# A nanobody against a Rubrivivax beta-lactamase hydrolase domain protein

Our target was a beta-lactamase hydrolase domain-containing protein from Rubrivivax, possibly just one domain of the full protein. The binder was a nanobody, numbered here sequentially along its chain. Every structure and effect you will meet came from computation, and none from experiment.

The target sequence: MTEIHRLSPDYAAASHEVGADWAAVAAAGYRSVINHRPDHEDGPRQPTAAEIGERVRALGLAYAHQPVADLGFGADEVQALRELLAALPKPVLAFCRSGRRSTRLYEAVLNGLQPPEAEPEVQWLV

The starting nanobody: QVQLQESGGGLVQAGGSLRLSCAASGRTFSINQMGWFRQAPGKEREFVAAINFKYDFTYDADSVKGRFAISRDNAKNTVYLQMNSLKPEDTAVYYCAASDGVASLEDARNVDYWGQGTQVTVSS

Co-folded model of the target and the binder:
């Protein structure tokens, strides 16, 4: 069971464990996936961004790789996510190791436009 | 100023394949996206597929998923639409589209440049 945190109608964040079943992600209605994990972050057992992209695109989902190494990201990473969200089919599911980078990066996008959302909505995939 | 030239249209039997090409020329350094729309007689122009060059991803309409694939030639400012398993419903004029921006081409208002179109006819 993988926890998904819906931060808005357009964007949700999850840990890398969401990749155990990309078909369930597609069935839940997500149209795009953003991978925020740098390759080789957890050694040889971590699927590469390219390997994940092949699986996700085979299900008809758009896929982008925006590696974010840690929570010390700056304005360039925030702007890149803003542009990705303008371009990608919605809703978008983003992930990193724990979901925390994907969450904090989106919160930074919202702070540039409006106050952060007060309460995340939790969705469970089977 | 950007010019888009489509090629590869024609007549094909249902179940067949075609590959469309679109070459961009002129002031192409600012193009962030290219893609394809189509318009059947009596219908609105509808989005088919696009590729975002800035973030290196593709996306397509549900009606063509699994049958059409967009790709590009990095050296030539050219995109391709590989169309497989064609149906009579795919009969339309296919237009190349390009944009200087990154906003989704699913909304035709985000298109900055249009080609003149190429006819695709799928016979039963």
């Amino acid at each position: 069971m993988t926890e998904i945190h819906r931060l808005s109608p357009d964007y949700a964040a999850a840990s890398h464990e969401v990749g155990a079943d990309w078909a369930a992600v597609a069935a839940a209605g997500y149209r795009s996936v953003i991978n925020h994990r740098p390759d080789h972050e957890d050694g040889p057992r971590q699927p590469t961004a390219a390997e994940i992209g092949e699986r996700v695109r085979a299900l008809g989902l758009a896929y982008a790789h925006q590696p974010v190494a840690d929570l010390g990201f700056g304005a360039d990473e925030v702007q890149a996510l803003r542009e990705l969200l303008a371009a990608l089919p919605k809703p978008v599911l983003a992930f990193c190791r724990s979901g925390r980078r994907s969450t904090r990066l989106y919160e930074a996008v919202l702070n540039g436009l409006q106050p952060p959302e007060a309460e995340p909505e939790v969705q469970w995939l089977v | 100023q950007v010019q888009l030239q489509e090629s590869g249209g024609g007549l094909v039997q249902a179940g067949g394949s075609l590959r469309l090409s679109c070459a961009a020329s002129g002031r192409t350094f600012s193009i962030n996206q290219m893609g394809w729309f189509r318009q059947a007689p009596g219908k609105e122009r509808e989005f088919v597929a696009a590729i975002n060059f800035k973030y290196d991803f593709t996306y397509d309409a549900d009606s063509v998923k699994g049958r059409f694939a967009i790709s590009r030639d990095n050296a030539k400012n050219t995109v391709y639409l590989q169309m497989n398993s064609l149906k009579p419903e795919d009969t339309a004029v296919y237009y190349c589209a390009a944009s200087d921006g990154v906003a989704s081409l699913e909304d035709a208002r985000n298109v900055d440049y249009w080609g003149q179109g190429t006819q695709v006819t799928v016979s039963s």

The site on the target included a helix carrying A80, E83, L84, A86 and A87, followed by loop residues L88 and P89. Nearby lay a strand, A62 to A64, and loop residues G60 and R31.

The nanobody met this surface through CDR2 and CDR3, while its framework K65 touched target G60. Each variant was built on, and compared with, the best design so far, which I will call the template.

## CDR2 along the helix and loop

Let us begin with Y55T. In the nanobody's CDR2, Y55 lay against target A80, E83 and L84 and hydrogen-bonded to E83. In the prediction, Y55T appeared to impair binding severely, and the complex could not be modelled reliably. Threonine keeps a hydroxyl, but it was probably too short to reach E83 or cover the helix as the ring had.

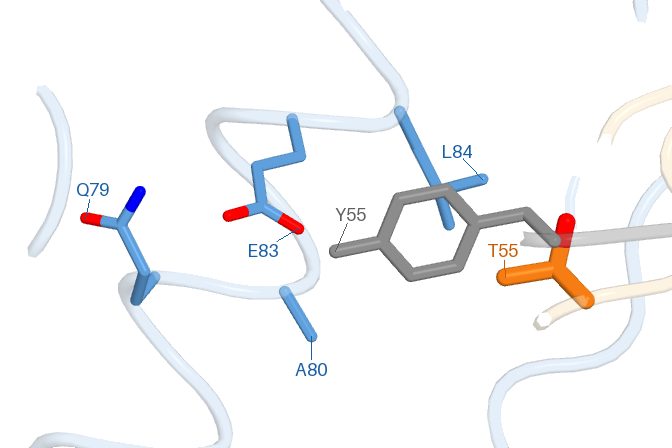
Y55T beside target A80, E83 and L84, with the old side chain in gray, the new one in orange and target residues in blue. Each close-up shows one of several predicted models, with close polar atoms joined by dashes; the discussion ignores those that don't recur across predictions.

Further along CDR2, Y59R replaced a tyrosine that rested on target P89. This variant was predicted to be a badly compromised binder, with no dependable placement on the target. Aromatic rings stack well against proline, so I suspect the missing ring, perhaps aggravated by a positive charge near target R31.

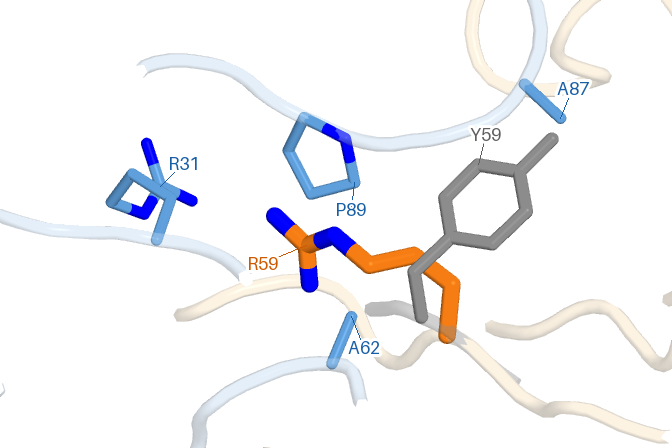
Y59R with target R31, A62, A87 and P89.

Between those tyrosines, F57L changed the residue that sat against target L84, A87 and L88. We can label it affinity-reducing in the model. Leucine touched A64 and L88 but no longer L84 or A87, and the nanobody's Y55 lost contact with A80. Being hydrophobic was apparently not enough, and this patch seemed to need the ring's breadth.

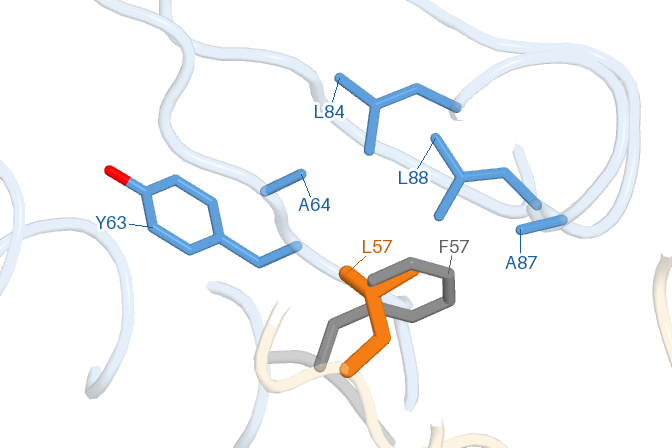
F57L among target A64, L84, A87 and L88.

## CDR3 at the end of the helix

Now consider S104L, in CDR3. The serine made a backbone-to-backbone hydrogen bond with target A86 and nestled against A87. According to the calculations, S104L sharply compromised binding, and no trustworthy complex emerged. A helix end exposes backbone carbonyls, and a bulky nonpolar side chain may have crowded them while offering no hydrogen bond.

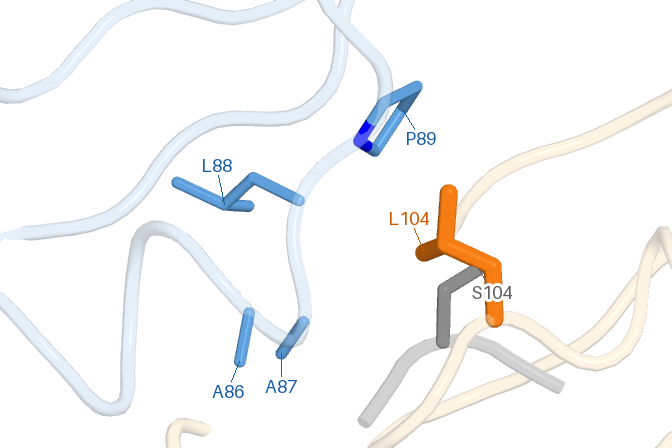
S104L next to target A86, A87, L88 and P89.

S104Q put a polar amide at that same serine, beside target A86 and A87. It appeared to weaken predicted binding greatly, leaving the nanobody's position uncertain. Polarity alone was therefore insufficient, and glutamine may have been too long for this close approach.

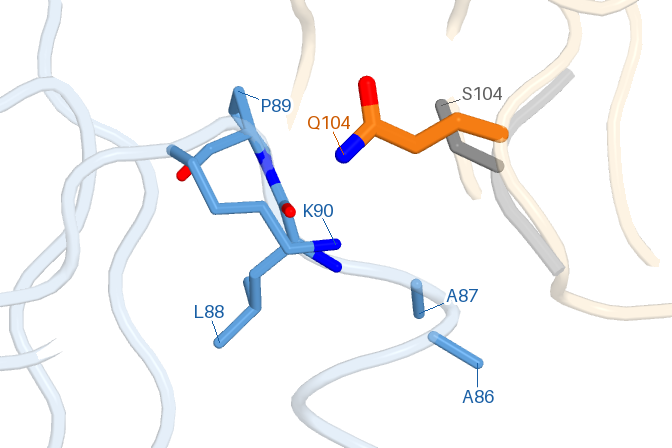
S104Q alongside target residues A86 through K90.

Nearby in CDR3, V102F enlarged a side chain that touched target E83. The variant behaved as an improved binder in the model. Phenylalanine kept that contact, and its backbone gained a hydrogen bond with the backbone of target A87. Since a ring cannot make that bond itself, I infer that it helped seat the loop against the helix. V102F entered the template.

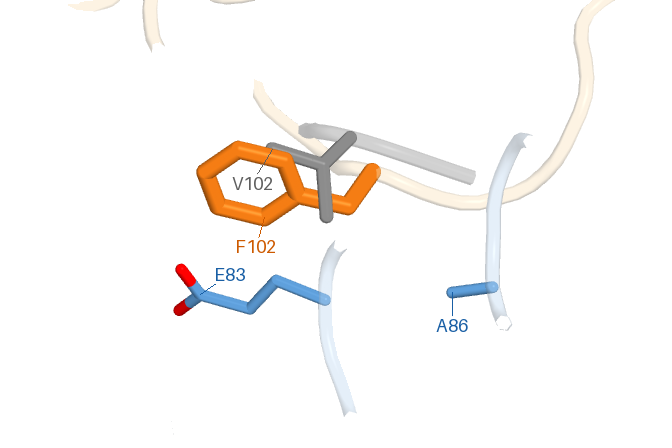
V102F with target E83 and A86.

Then F29S, A103P and S104N came together. In CDR1, F29 had no consistent target contact. In CDR3, A103 grazed target A86 and A87, while S104 bonded to the A86 backbone and touched A87. The combination was predicted to be affinity-enhancing, and all three mutations were carried forward.

S29 still made no lasting contact, and P103 brushed only A86. N104 kept the serine's interactions and added hydrogen bonds to the backbones of target A87 and L88. Elsewhere, contacts present in the previous template disappeared: nanobody F57 with target A64, and a salt bridge from nanobody D62 to target R31. Asparagine may have capped the helix, and proline may have stiffened the loop, but no mutation can take the credit alone.

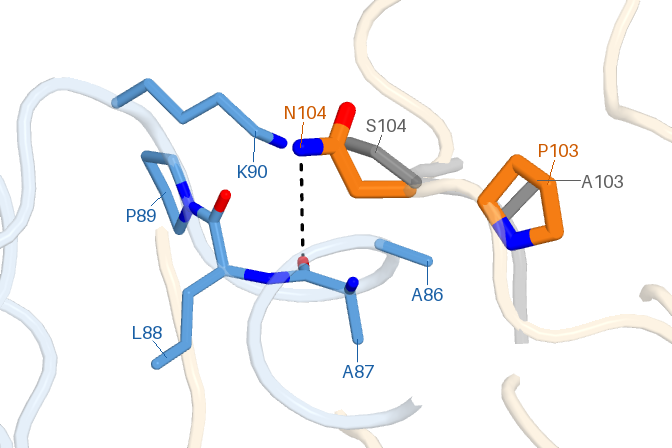
S104N and A103P near target residues A86 through K90.

## The surface from L84 to P89, and R31

Back in CDR2, F57A removed the ring that covered target L84, A87 and L88. The computed result suggested a severe loss of binding, without a credible docked arrangement. Taken with leucine, this suggested that the less of the patch a side chain covered, the worse the design fared.

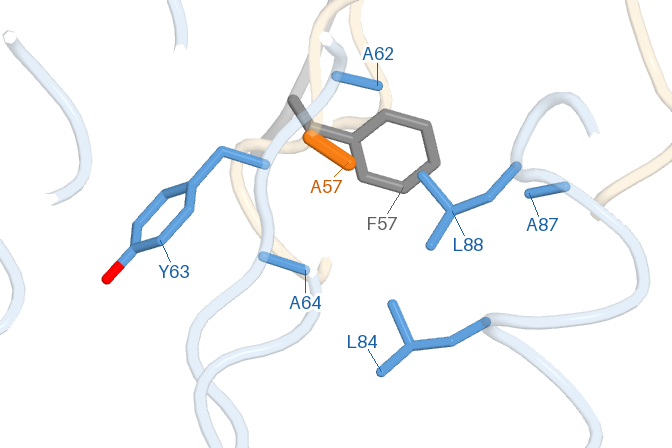
F57A facing target A64, L84, A87 and L88.

N104I replaced the CDR3 asparagine that touched target A87 and hydrogen-bonded to the backbone from A86 to L88. It appeared to damage predicted binding heavily, and the model could not settle on a complex. Isoleucine's branched side chain cannot donate hydrogen bonds, so it probably suited this helix end as poorly as leucine had.

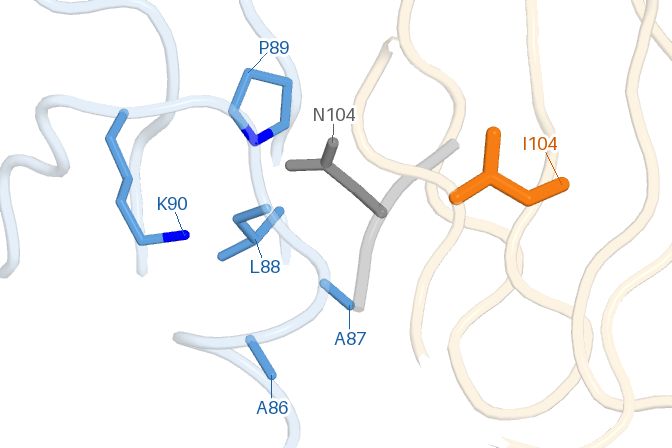
N104I, overlaid on the earlier design's pose, with target residues A86 through K90.

Another variant combined Y59P, P103T and E106Y. In the template, Y59 met target P89, P103 skimmed A86, and CDR3's E106 formed a salt bridge with R31. It was modelled as a much poorer binder, with no reliable orientation. Losing the ring contact or the charge pair could each have mattered, but we cannot separate them from each other or from the change at 103.

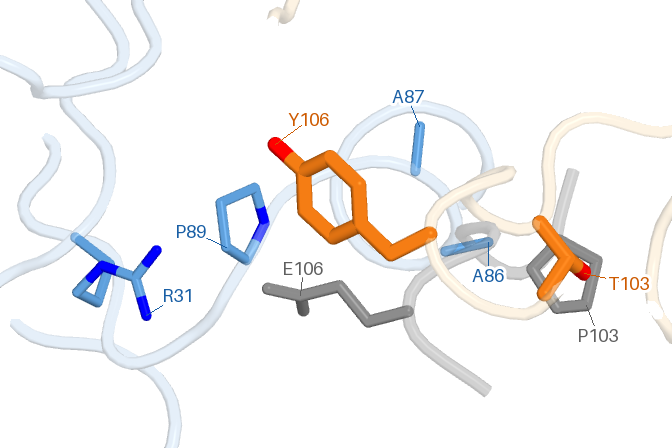
E106Y and P103T with target R31, A86, A87 and P89.

What about E106D alone? It shortened the acid paired with target R31 by a methylene while keeping the charge. The calculation marked it as strongly affinity-reducing and gave no convincing complex. The salt bridge presumably depended on glutamate's reach as well as its charge.

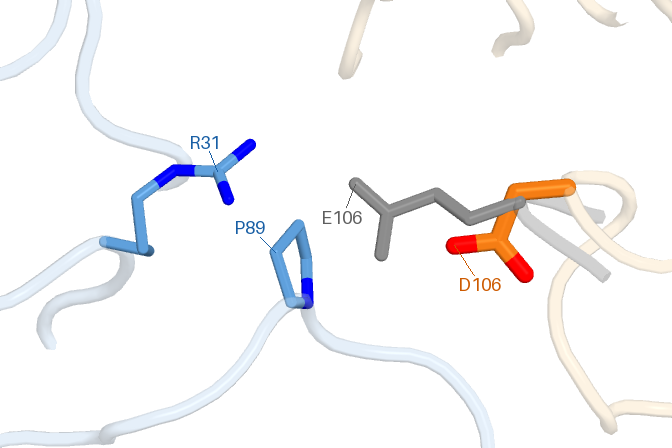
E106D near target R31 and P89.

F57P, Y59V and N104I were then introduced together. The old residues contacted, respectively, the target's L84, A87 and L88 patch, its P89, and its backbone at the helix end. By the model's account, binding suffered greatly, and the nanobody could not be placed with confidence. N104I had already done that alone, so we learned little about the other substitutions.

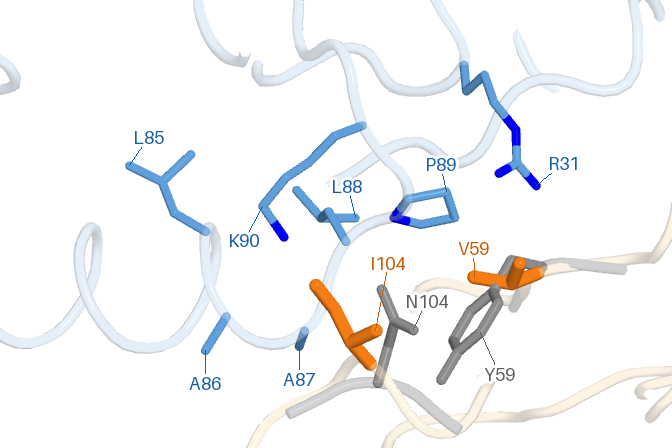
N104I and Y59V, superimposed on the earlier design's pose, with target R31 and L85 through K90.

## CDR1 and the neighboring CDR2

Q33N shortened a CDR1 side chain that had no persistent contact with the target. It appeared to improve predicted binding and joined the template. Asparagine made no persistent contact either, so the contacts did not explain the gain. An indirect effect on the nearby loops is only a guess.

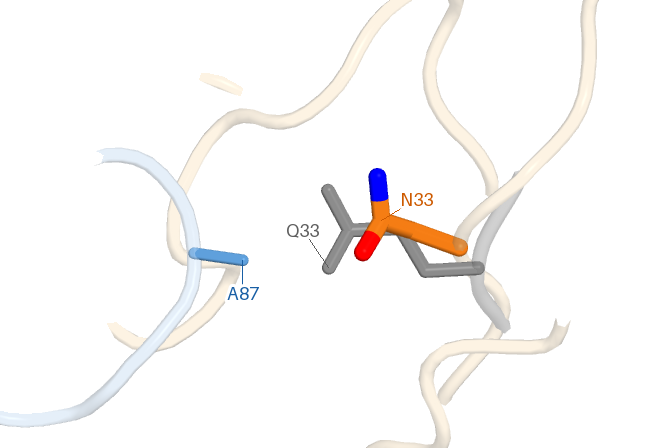
Q33N with target A87.

Y59E put an acid in place of the CDR2 ring resting on target P89. This variant behaved as a greatly weakened binder in the prediction. Yet glutamate still touched P89 and even formed a salt bridge with target R31, so the contacts alone would have misled you. With arginine also faring badly here, the likeliest reading was that neither charge could replace the aromatic surface.

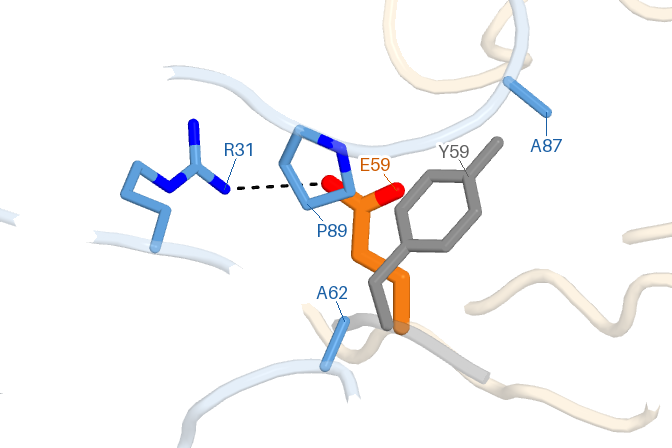
Y59E with target R31, A62, A87 and P89.

Y55M, T58V and N104S made up another combination. Y55 covered target A80, E83 and L84 and hydrogen-bonded to E83, while T58 in CDR2 only brushed target A62. N104 bonded to the backbones of A86 and A87 and leaned on A87. The predicted label was strongly affinity-reducing, with no well-defined complex. Serine at 104 had been compatible with earlier templates, which made the lost tyrosine my main suspect, although this variant did not isolate it.

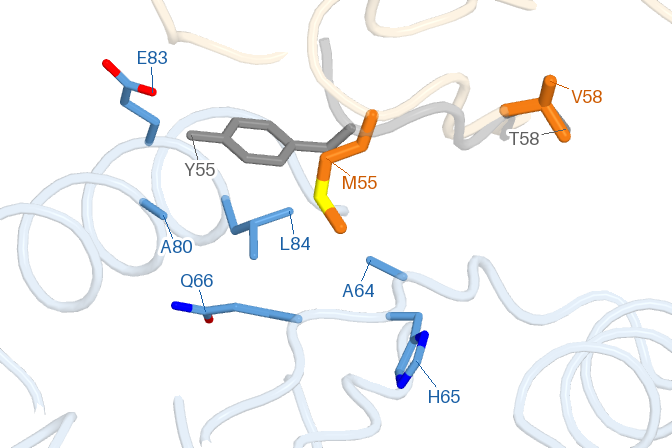
Y55M and T58V, laid onto the earlier design's pose, with target A64, H65, Q66, A80, E83 and L84.

## The whole interface

The best design carried F29S, Q33N, V102F, A103P and S104N. It was predicted to bind far better than the starting nanobody, with a confidently modelled interface.

Its sequence: QVQLQESGGGLVQAGGSLRLSCAASGRTSSINNMGWFRQAPGKEREFVAAINFKYDFTYDADSVKGRFAISRDNAKNTVYLQMNSLKPEDTAVYYCAASDGFPNLEDARNVDYWGQGTQVTVSS

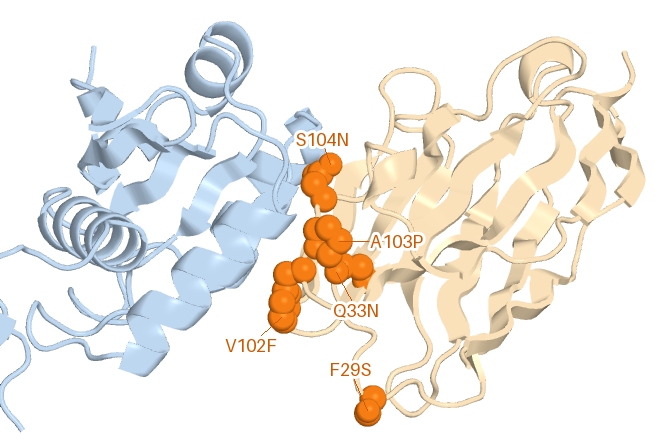
The final complex, with the target in pale blue, the nanobody in pale orange and side chains that differ from the start as orange spheres.

So what did this target want? In CDR2, the predictions favored aromatic rings: Y55 over the target helix and hydrogen-bonded to E83, F57 across L84, A87 and L88, and Y59 against P89. In CDR3, they favored phenylalanine over valine at 102, and a short polar residue at 104 facing the backbone of target A86 and A87, with asparagine in the best design.

At nanobody position 106, they favored a full-length glutamate to reach target R31. The nanobody's K54 also paired with target E83, and its K65 bonded to the G60 backbone, though neither was varied.

The predictions argued against shrinking the CDR2 rings, putting either charge at 59, shortening the acid at 106, or placing a long or bulky nonpolar side chain at 104.